# A nanobody against UPF0235 protein ID47_09100, residue by residue

The target is UPF0235 protein ID47_09100 from Alphaproteobacteria; the sequence shown may be one domain of it. The binder is a nanobody, a single antibody domain that reaches its target mainly through loops called CDRs. Residues are numbered sequentially along each chain, not by an antibody scheme.

Target sequence: MFYTVRDNEIFLSIRLTPKAAKNSILGVYEDARGAQMLKISVTAPAEDNKANTALVVFLAKKLKIAKSQLSIIQGATHRNKCIQIKGINPTALQSLYKGPA

Starting nanobody: QVQLVESGGGLVQAGDSLRLACAASGITISTYNIGWFRQAPGKEREYIARIDSSGSKTYYADSVKGRYTISRDNAKNTAYLQMNSLKPEDTANYYCAAMDRNTKSGFEAQYLYWGQGTQVTVSS

Predicted complex (target, then binder):
Amino acid sequence: MFYTVRDNEIFLSIRLTPKAAKNSILGVYEDARGAQMLKISVTAPAEDNKANTALVVFLAKKLKIAKSQLSIIQGATHRNKCIQIKGINPTALQSLYKGPA
Amino acid sequence: QVQLVESGGGLVQAGDSLRLACAASGITISTYNIGWFRQAPGKEREYIARIDSSGSKTYYADSVKGRYTISRDNAKNTAYLQMNSLKPEDTANYYCAAMDRNTKSGFEAQYLYWGQGTQVTVSS
């Protein structure tokens, strides 16, 4: 799975695509090495932390939590990122598995 | 208490081989994926290899692919890293770590248990 739960916190594995046509969750993928990632696109460009900011805003909205509950803790300058989430139940992640119906 | 203990580090010459071991206690590694990381002086810790709980799937970073082989012996509760054709650039502290078998990641935050590290120094 693309996340772990550790000490009341959730850690997400994200692959970010900047400069996309829209902000969206593209699904879960597994690379050839078996790592599972949630693919997310944002319209914002990569430079000046804009894509990272857009990613955090997008996820906070999807999960209905404050931006301050999310932190990019690894991969800030890479497409593959680890995001720490505080203060939610893992069941809230179900909104990320499928796009809006 | 969960412990991972690395061994087998040391000083070697370029081109040499070393085999690191990661002995676990307090957990049964058959239910964990095992990863190896390394940290050179002044650099961030680098994810270099992973083996899944069954041993059937492996990952290697490009910097070590073809030279390093990860393995596990679940009966001995131990994982190994065979390092061949060592280069001065491989000089680092090497750490093993354990992650739940249902998660496959190179991110440090997703590893539950960590060893103390073993130093590998490769001189030219």
């Amino acid at each position: 799975m693309f996340y772990t739960v550790r000490d009341n916190e959730i850690f997400l594995s994200i692959r970010l695509t900047p400069k996309a046509a829209k902000n969206s969750i593209l699904g879960v993928y597994e690379d050839a090495r078996g790592a599972q990632m949630l693919k997310i696109s944002v319209t914002a460009p990569a430079e000046d932390n804009k894509a990272n900011t857009a990613l955090v805003v997008f996820l906070a909205k999807k999960l209905k939590i404050a931006k301050s509950q999310l932190s990019i803790i690894q991969g800030a300058t890479h497409r593959n990122k680890c995001i720490q989430i505080k203060g939610i139940n893992p069941t809230a992640l179900q909104s990320l598995y499928k796009g809006p119906a | 208490q969960v412990q991972l203990v690395e061994s087998g580090g040391g000083l070697v010459q370029a081109g040499d081989s070393l085999r690191l071991a990661c002995a676990a206690s307090g957990i049964t590694i058959s239910t964990y994926n095992i990863g190896w990381f390394r940290q050179a002086p002044g650099k961030e810790r680098e994810y270099i290899a992973r083996i899944d709980s069954s041993g059937s799937k492996t990952y290697y970073a490009d910097s070590v692919k073809g030279r390093y082989t990860i393995s596990r012996d679940n009966a001995k509760n131990t994982a190994y890293l065979q390092m061949n054709s060592l280069k001065p650039e491989d000089t680092a502290n090497y750490y093993c770590a354990a992650m739940d078998r249902n998660t496959k990641s190179g991110f440090e935050a997703q590893y539950l248990y960590w060893g103390q590290g073993t130093q590998v120094t490769v001189s030219s």

None of these proteins was made or tested; structures and binding effects alike are computed.

## The starting interface

The modelled site combined target strands with nearby loops. From the binder's CDR2, Arg50 hydrogen-bonded to the backbone of the target's Arg33, Tyr59 packed against that same arginine, and Lys57 formed a salt bridge with the target's Glu30. CDR3 did most of the rest. Its Phe107 sat among the target's Ser13, Gln74, Asn80, Lys81 and Cys82, while Ala109 lay on Phe11 and Gln110 reached Thr4, Phe11 and Ser13.

Each design below changed one or two residues of the working design, meaning the best one so far. A design that scored better became the new working design; otherwise the old one was kept.

## The end of CDR3: positions 109 and 112

The first design carried two mutations, T58Y in CDR2 and A109W in CDR3. It was inferior by the score, so the starting nanobody remained the working design. Thr58 had made no steady contact with the target, whereas Ala109 packed on the target's Phe11 and used its backbone to hydrogen-bond to Arg6. Neither new side chain could be placed reliably. Tryptophan is far larger than alanine, so crowding at 109 may have contributed, but the pair was not separated.

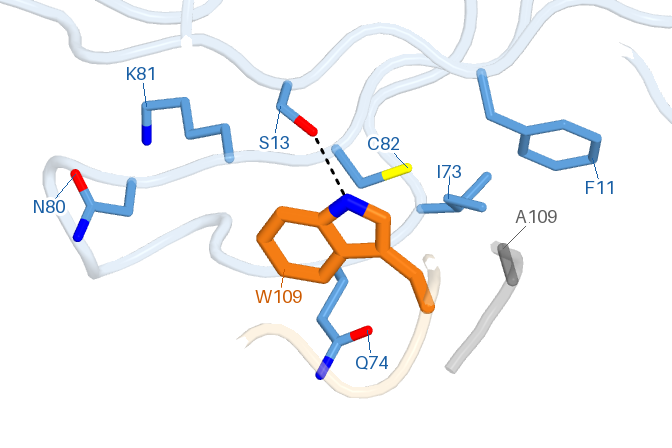
A109W near the target's Phe11 and Gln74, with the old side chain in gray, the new one in orange and the target's residues in blue. Dashes in these pictures mark polar contacts in a single prediction; some don't hold up in repeat predictions, and the text doesn't count them.

The next design tested L112Q alone. Computed binding went down, and the mutation was not kept. Leu112, near the end of CDR3, had packed on the target's Arg6. Glutamine is similar in length but polar, and the model gave no dependable position for it. A plausible reading is that an uncharged polar group was a poor substitute for leucine's greasy surface here.

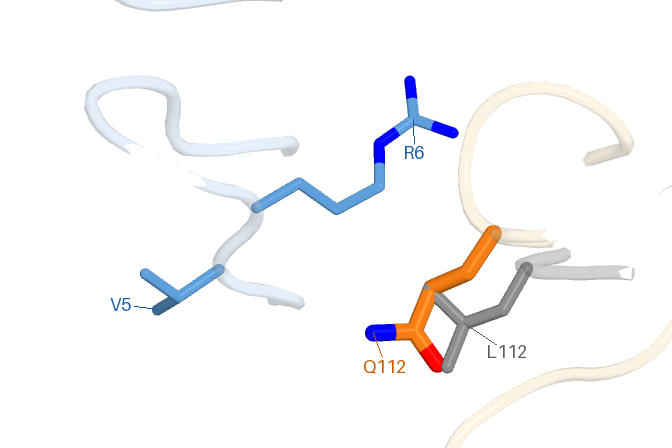
L112Q beside the target's Val5 and Arg6.

A109I returned to position 109, this time by itself. It underperformed the working design in silico, which therefore stayed unchanged. Alanine's small side chain had rested on the target's Phe11, with the binder's backbone bonded to Arg6. Isoleucine is just as nonpolar but bulkier, and its placement was uncertain. Because greasiness was preserved, size is the likelier problem.

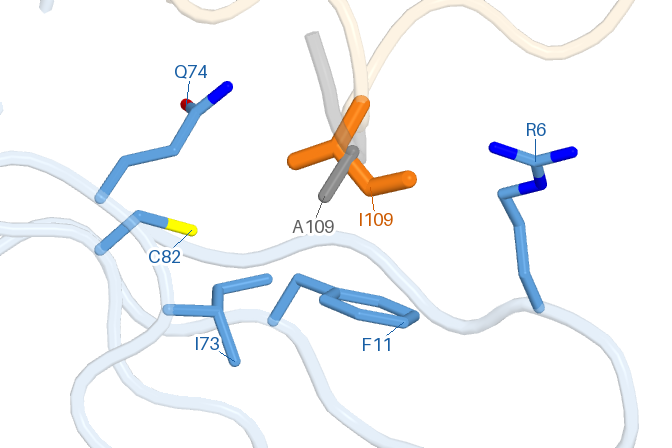
A109I near the target's Arg6, Phe11 and Gln74.

L112D put a negative charge where Leu112 had packed on the target's Arg6. This design, too, was inferior by the score and was set aside. Opposite charges attract, so aspartate might have been expected to suit an arginine. No such contact was reliably modelled, however, and the old contacts alone do not explain why the charge failed to help.

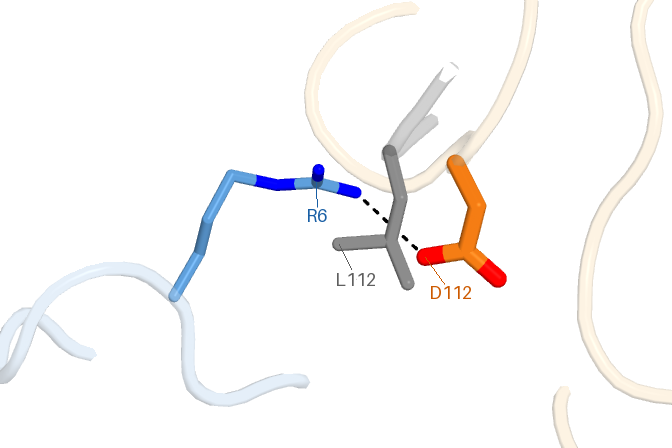
L112D beside the target's Arg6.

## The aromatic residues at 59 and 107

Two aromatic side chains were removed together by Y59S and F107N. The computed binding of this design was lower, and neither mutation was carried forward. Tyr59 in CDR2 had packed on the target's Arg33, while Phe107 in CDR3 had covered Ser13, Gln74, Asn80, Lys81 and Cys82. Serine and asparagine are smaller and more polar, and neither was placed with any certainty. Loss of aromatic surface probably mattered, though the design cannot say at which position.

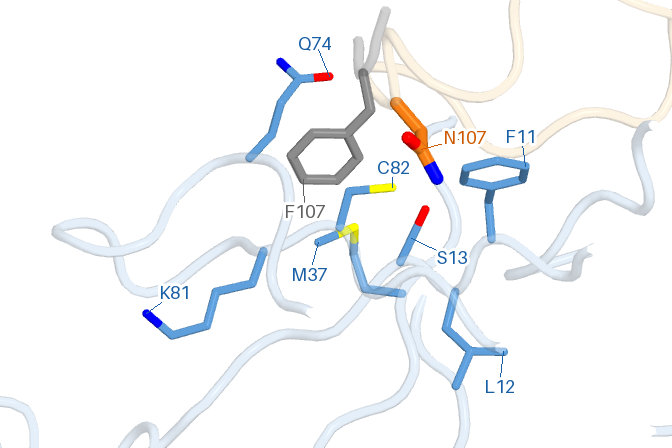
F107N laid onto the earlier design's pose, near the target's Ser13, Gln74, Lys81 and Cys82.

F107W then kept an aromatic ring at 107 but made it larger. The working design outperformed it in silico and was retained. Phenylalanine had touched five target residues, from Ser13 across to Cys82; tryptophan's position among them was unclear. Since the replacement was still aromatic, its extra size may have been what this part of the target did not accommodate.

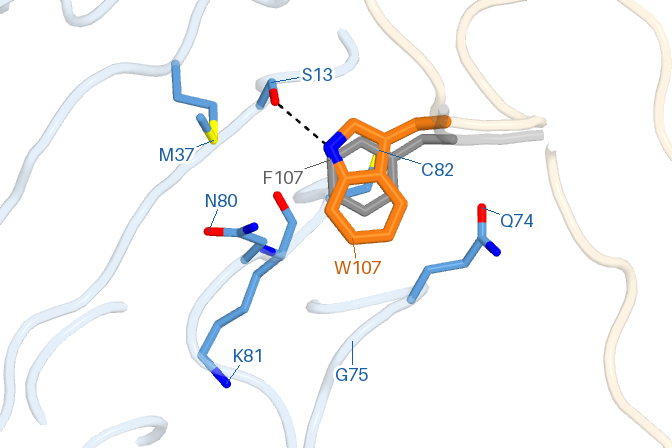
F107W among the target's Ser13, Gln74, Asn80, Lys81 and Cys82.

## Along CDR3: positions 102, 104, 110 and 112

The following design joined N102Q, at the start of CDR3, to L112H, near its end. By the score it was level with the working design, which was kept. Residue 102 held its backbone-to-backbone hydrogen bond with the target's Met1, and the longer glutamine also packed on that methionine. At 112, leucine's packing on Arg6 gave way to light touches on Thr4, Val5 and Arg6. The binder's Arg50 gained a hydrogen bond to the backbone of Gly34. These gains and losses may have offset each other.

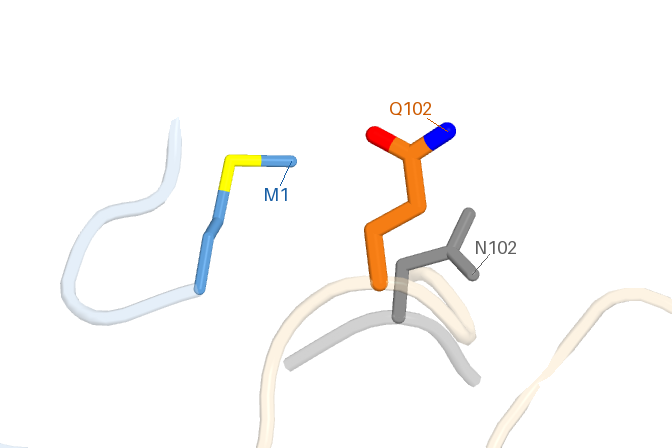
N102Q beside the target's Met1.

Q110M exchanged a polar side chain for a flexible, nonpolar one of similar length. The result was superior by the score, and Met110 entered the working design. Gln110 had packed on the target's Thr4 and hydrogen-bonded to Ser13 and to the backbone of Phe11. Met110 lost those bonds but packed on Thr4, Phe11, Leu12 and Ser13. The likely gain was broader nonpolar contact, particularly beside Phe11 and Leu12.

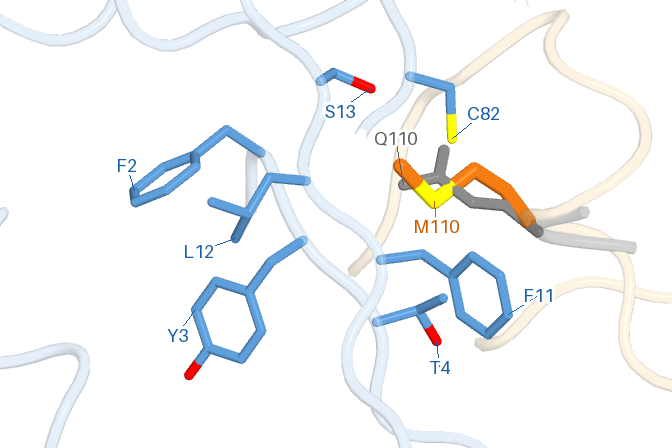
Q110M over the target's Thr4, Phe11, Leu12 and Ser13.

Next came K104L together with M110H. Computed binding was essentially unchanged, so Lys104 and Met110 stayed. Residue 104 kept both its backbone-to-backbone hydrogen bond with the target's Gln36 and its packing there. His110 hydrogen-bonded to Thr4 and Ser13 and packed on Tyr3, Thr4 and Phe11, but it no longer covered Leu12. Ala109 also lost a backbone hydrogen bond to Gln74. New polar contacts may have balanced what was lost.

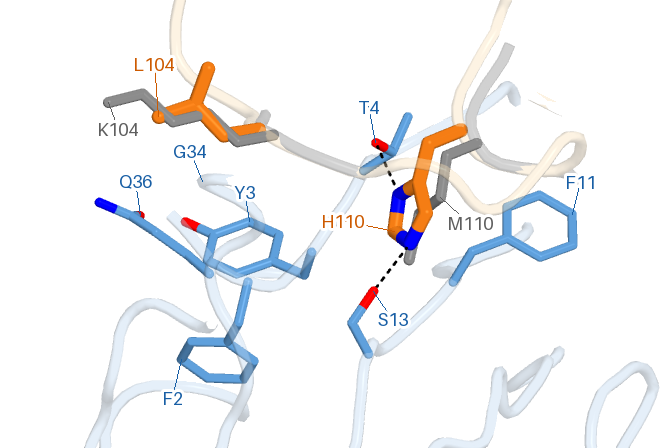
M110H and K104L near the target's Thr4, Phe11, Ser13 and Gln36.

## From the CDR2 edge to the middle of CDR3

Y59W enlarged the aromatic residue at 59, while L112A trimmed the leucine at 112. Together they outperformed the working design in silico, and both were carried forward. Tyr59 had packed on the target's Arg33 and hydrogen-bonded to it; Trp59 kept only the packing. Ala112 made just a slight contact with Arg6, where leucine had packed. Tryptophan's broad ring may suit the arginine, but the improvement belongs to the pair.

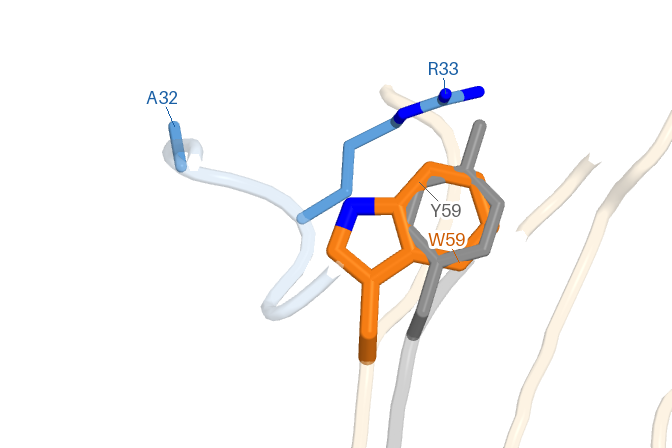
Y59W against the target's Ala32 and Arg33.

G106V, a single mutation in mid-CDR3, gave glycine a compact, greasy side chain. Computed binding went up, and valine was kept. Gly106 had made no steady contact, whereas Val106 packed on the target's Arg33 and Ala35. Nearby, Trp59 now also packed on Gly34, and Arg50 gained a hydrogen bond to that glycine's backbone. New nonpolar contact where there had been none is the simplest explanation.

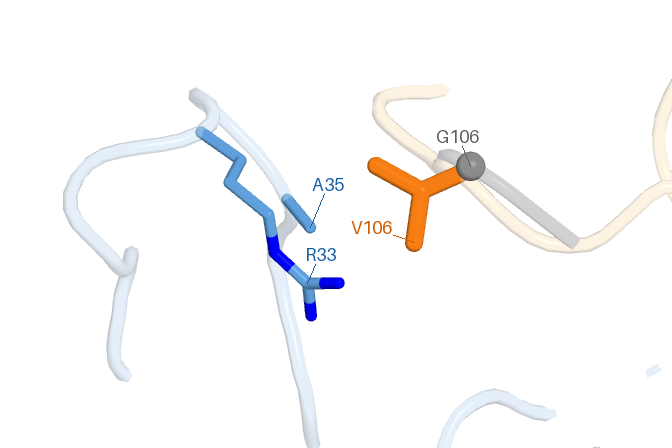
G106V beside the target's Arg33 and Ala35.

R50S and T103A shortened two side chains at once. The design was inferior by a wide margin, and both original residues were retained. Arg50 had packed on the target's Gly34 and hydrogen-bonded to the backbones of Arg33 and Gly34; Ser50 only grazed Arg33. Thr103 had packed on Thr4 and hydrogen-bonded to the backbone of Tyr3, while Ala103 made only light contacts. Tyr47 and Met110 picked up some packing, but Met110 lost Leu12 and Ser13. The missing hydrogen bonds probably hurt, in proportions that this pair cannot reveal.

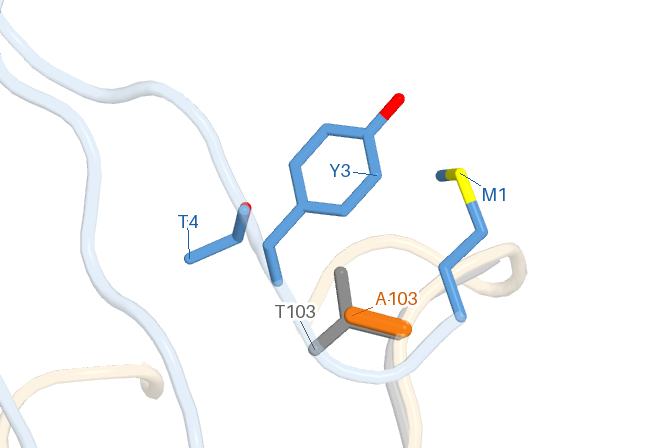
T103A near the target's Met1, Tyr3 and Thr4.

W59H was paired with A109L. This design greatly underperformed in silico, leaving Trp59 and Ala109 in place. The tryptophan had packed on the target's Arg33 and Gly34. Ala109 had rested on Phe11, with backbone hydrogen bonds to Arg6 and Gln74. Neither replacement was modelled with a trustworthy position. Leucine's added bulk at 109 could have been harmful, as could the smaller ring at 59, but their effects were not isolated.

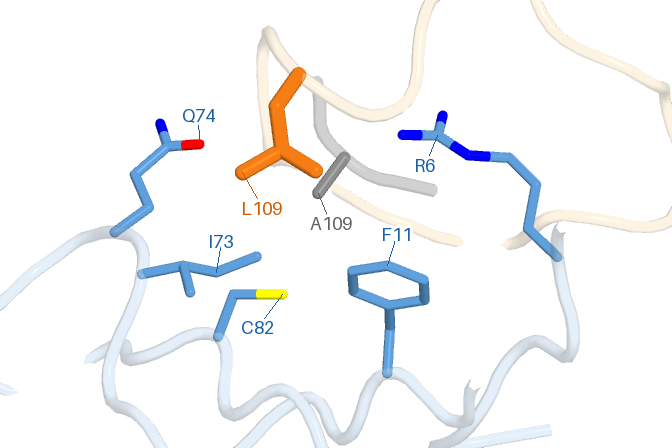
A109L near the target's Arg6, Phe11 and Gln74.

## CDR3 from 103 to 108

K104G removed a long, charged side chain, and E108D shortened an acidic one. The pair was superior by the score and joined the working design. Gly104 kept its backbone-to-backbone hydrogen bonds with the target's Met1 and Gln36 but gave up lysine's packing on Gln36 and its salt bridge with Glu30. Glu108 had reached Gln74 through its backbone; Asp108 did so through its side chain. Met110 gained Tyr3 and Cys82 while losing Ser13, and Arg50 lost its bond to Arg33. The contacts do not show which mutation helped.

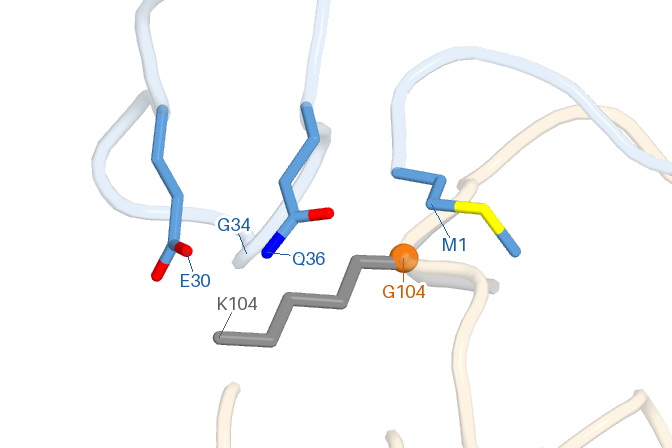
K104G near the target's Met1, Glu30, Gly34 and Gln36.

S105I placed a branched, greasy residue between Gly104 and Val106. Its computed binding fell sharply, and Ser105 was kept. Serine had only brushed the target's Ser13 and Gly34, so little direct contact was at stake. Isoleucine had no dependable modelled position. Its greater bulk may have disturbed the neighboring contacts, though this remains an inference.

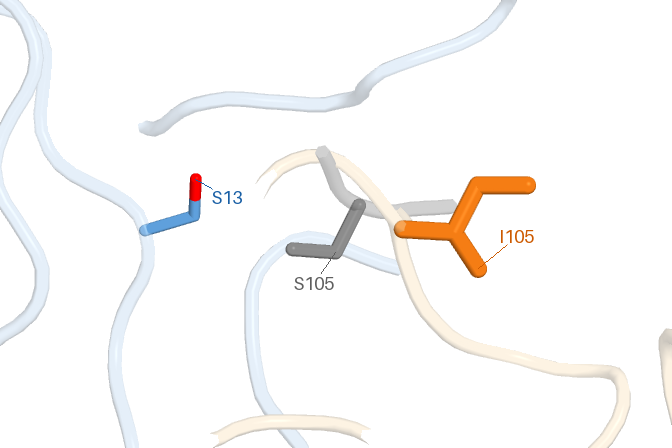
S105I beside the target's Ser13.

T103F and G104Y introduced two neighboring aromatic residues. This design scored far below the working design, which was left unchanged. Thr103 had packed on the target's Thr4 and hydrogen-bonded to the backbone of Tyr3, while Gly104 had bonded through its backbone to Met1 and Gln36. Neither large ring was placed convincingly. Crowding is a reasonable suspicion, but the two mutations cannot be judged separately.

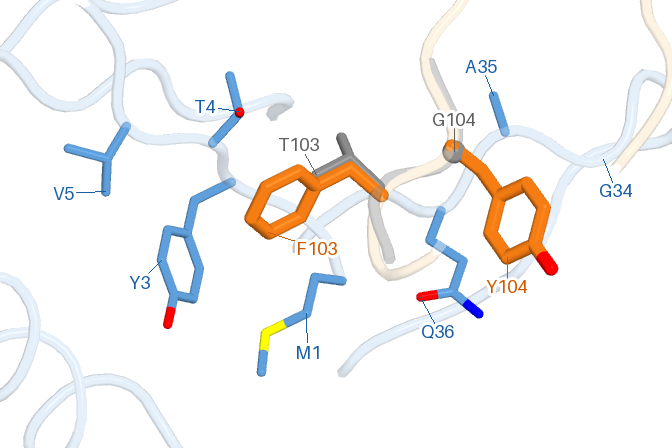
G104Y and T103F near the target's Met1, Tyr3, Thr4 and Gln36.

## The final design

The best design overall was the one completed by K104G and E108D. It also carried Y59W, G106V, Q110M and L112A, and its computed binding was far better than that of the starting nanobody.

Final nanobody: QVQLVESGGGLVQAGDSLRLACAASGITISTYNIGWFRQAPGKEREYIARIDSSGSKTWYADSVKGRYTISRDNAKNTAYLQMNSLKPEDTANYYCAAMDRNTGSVFDAMYAYWGQGTQVTVSS

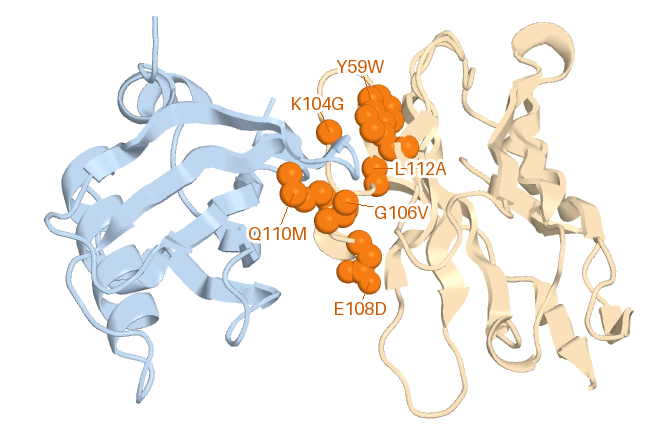
The whole final complex, with the target in pale blue, the binder in pale orange and the side chains that differ from the start as orange spheres.

## What this target wants from a binder

The predictions favor a CDR3 that lies closely along the target, supported by CDR2. At 107 they favor phenylalanine, set among Ser13, Gln74, Asn80, Lys81 and Cys82: tryptophan scored worse alone, and asparagine did so in a pair. At 109 they favor small alanine beside Phe11. Isoleucine was worse alone, and tryptophan and leucine appeared in pairs that also lost.

Nonpolar side chains look useful at 110, where methionine covers Phe11, and at 106, where valine meets Arg33 and Ala35. Histidine at 110 was neutral in its pair, so polarity there is not excluded. At 59, a broad aromatic residue over Arg33 is favored, though every test came with a second mutation.

Arg50 and Thr103 appear worth keeping for their hydrogen bonds to the target's backbone, again on evidence from pairs. Serine is favored at 105, since isoleucine was much worse alone. Glycine at 104 and aspartate at 108 succeeded together, so neither can claim the benefit. At 112, glutamine and aspartate are best avoided; alanine was accepted alongside Y59W. Above all, the predictions caution against adding bulk at 105 or 109, and against assuming that a charge opposite Arg6 will help.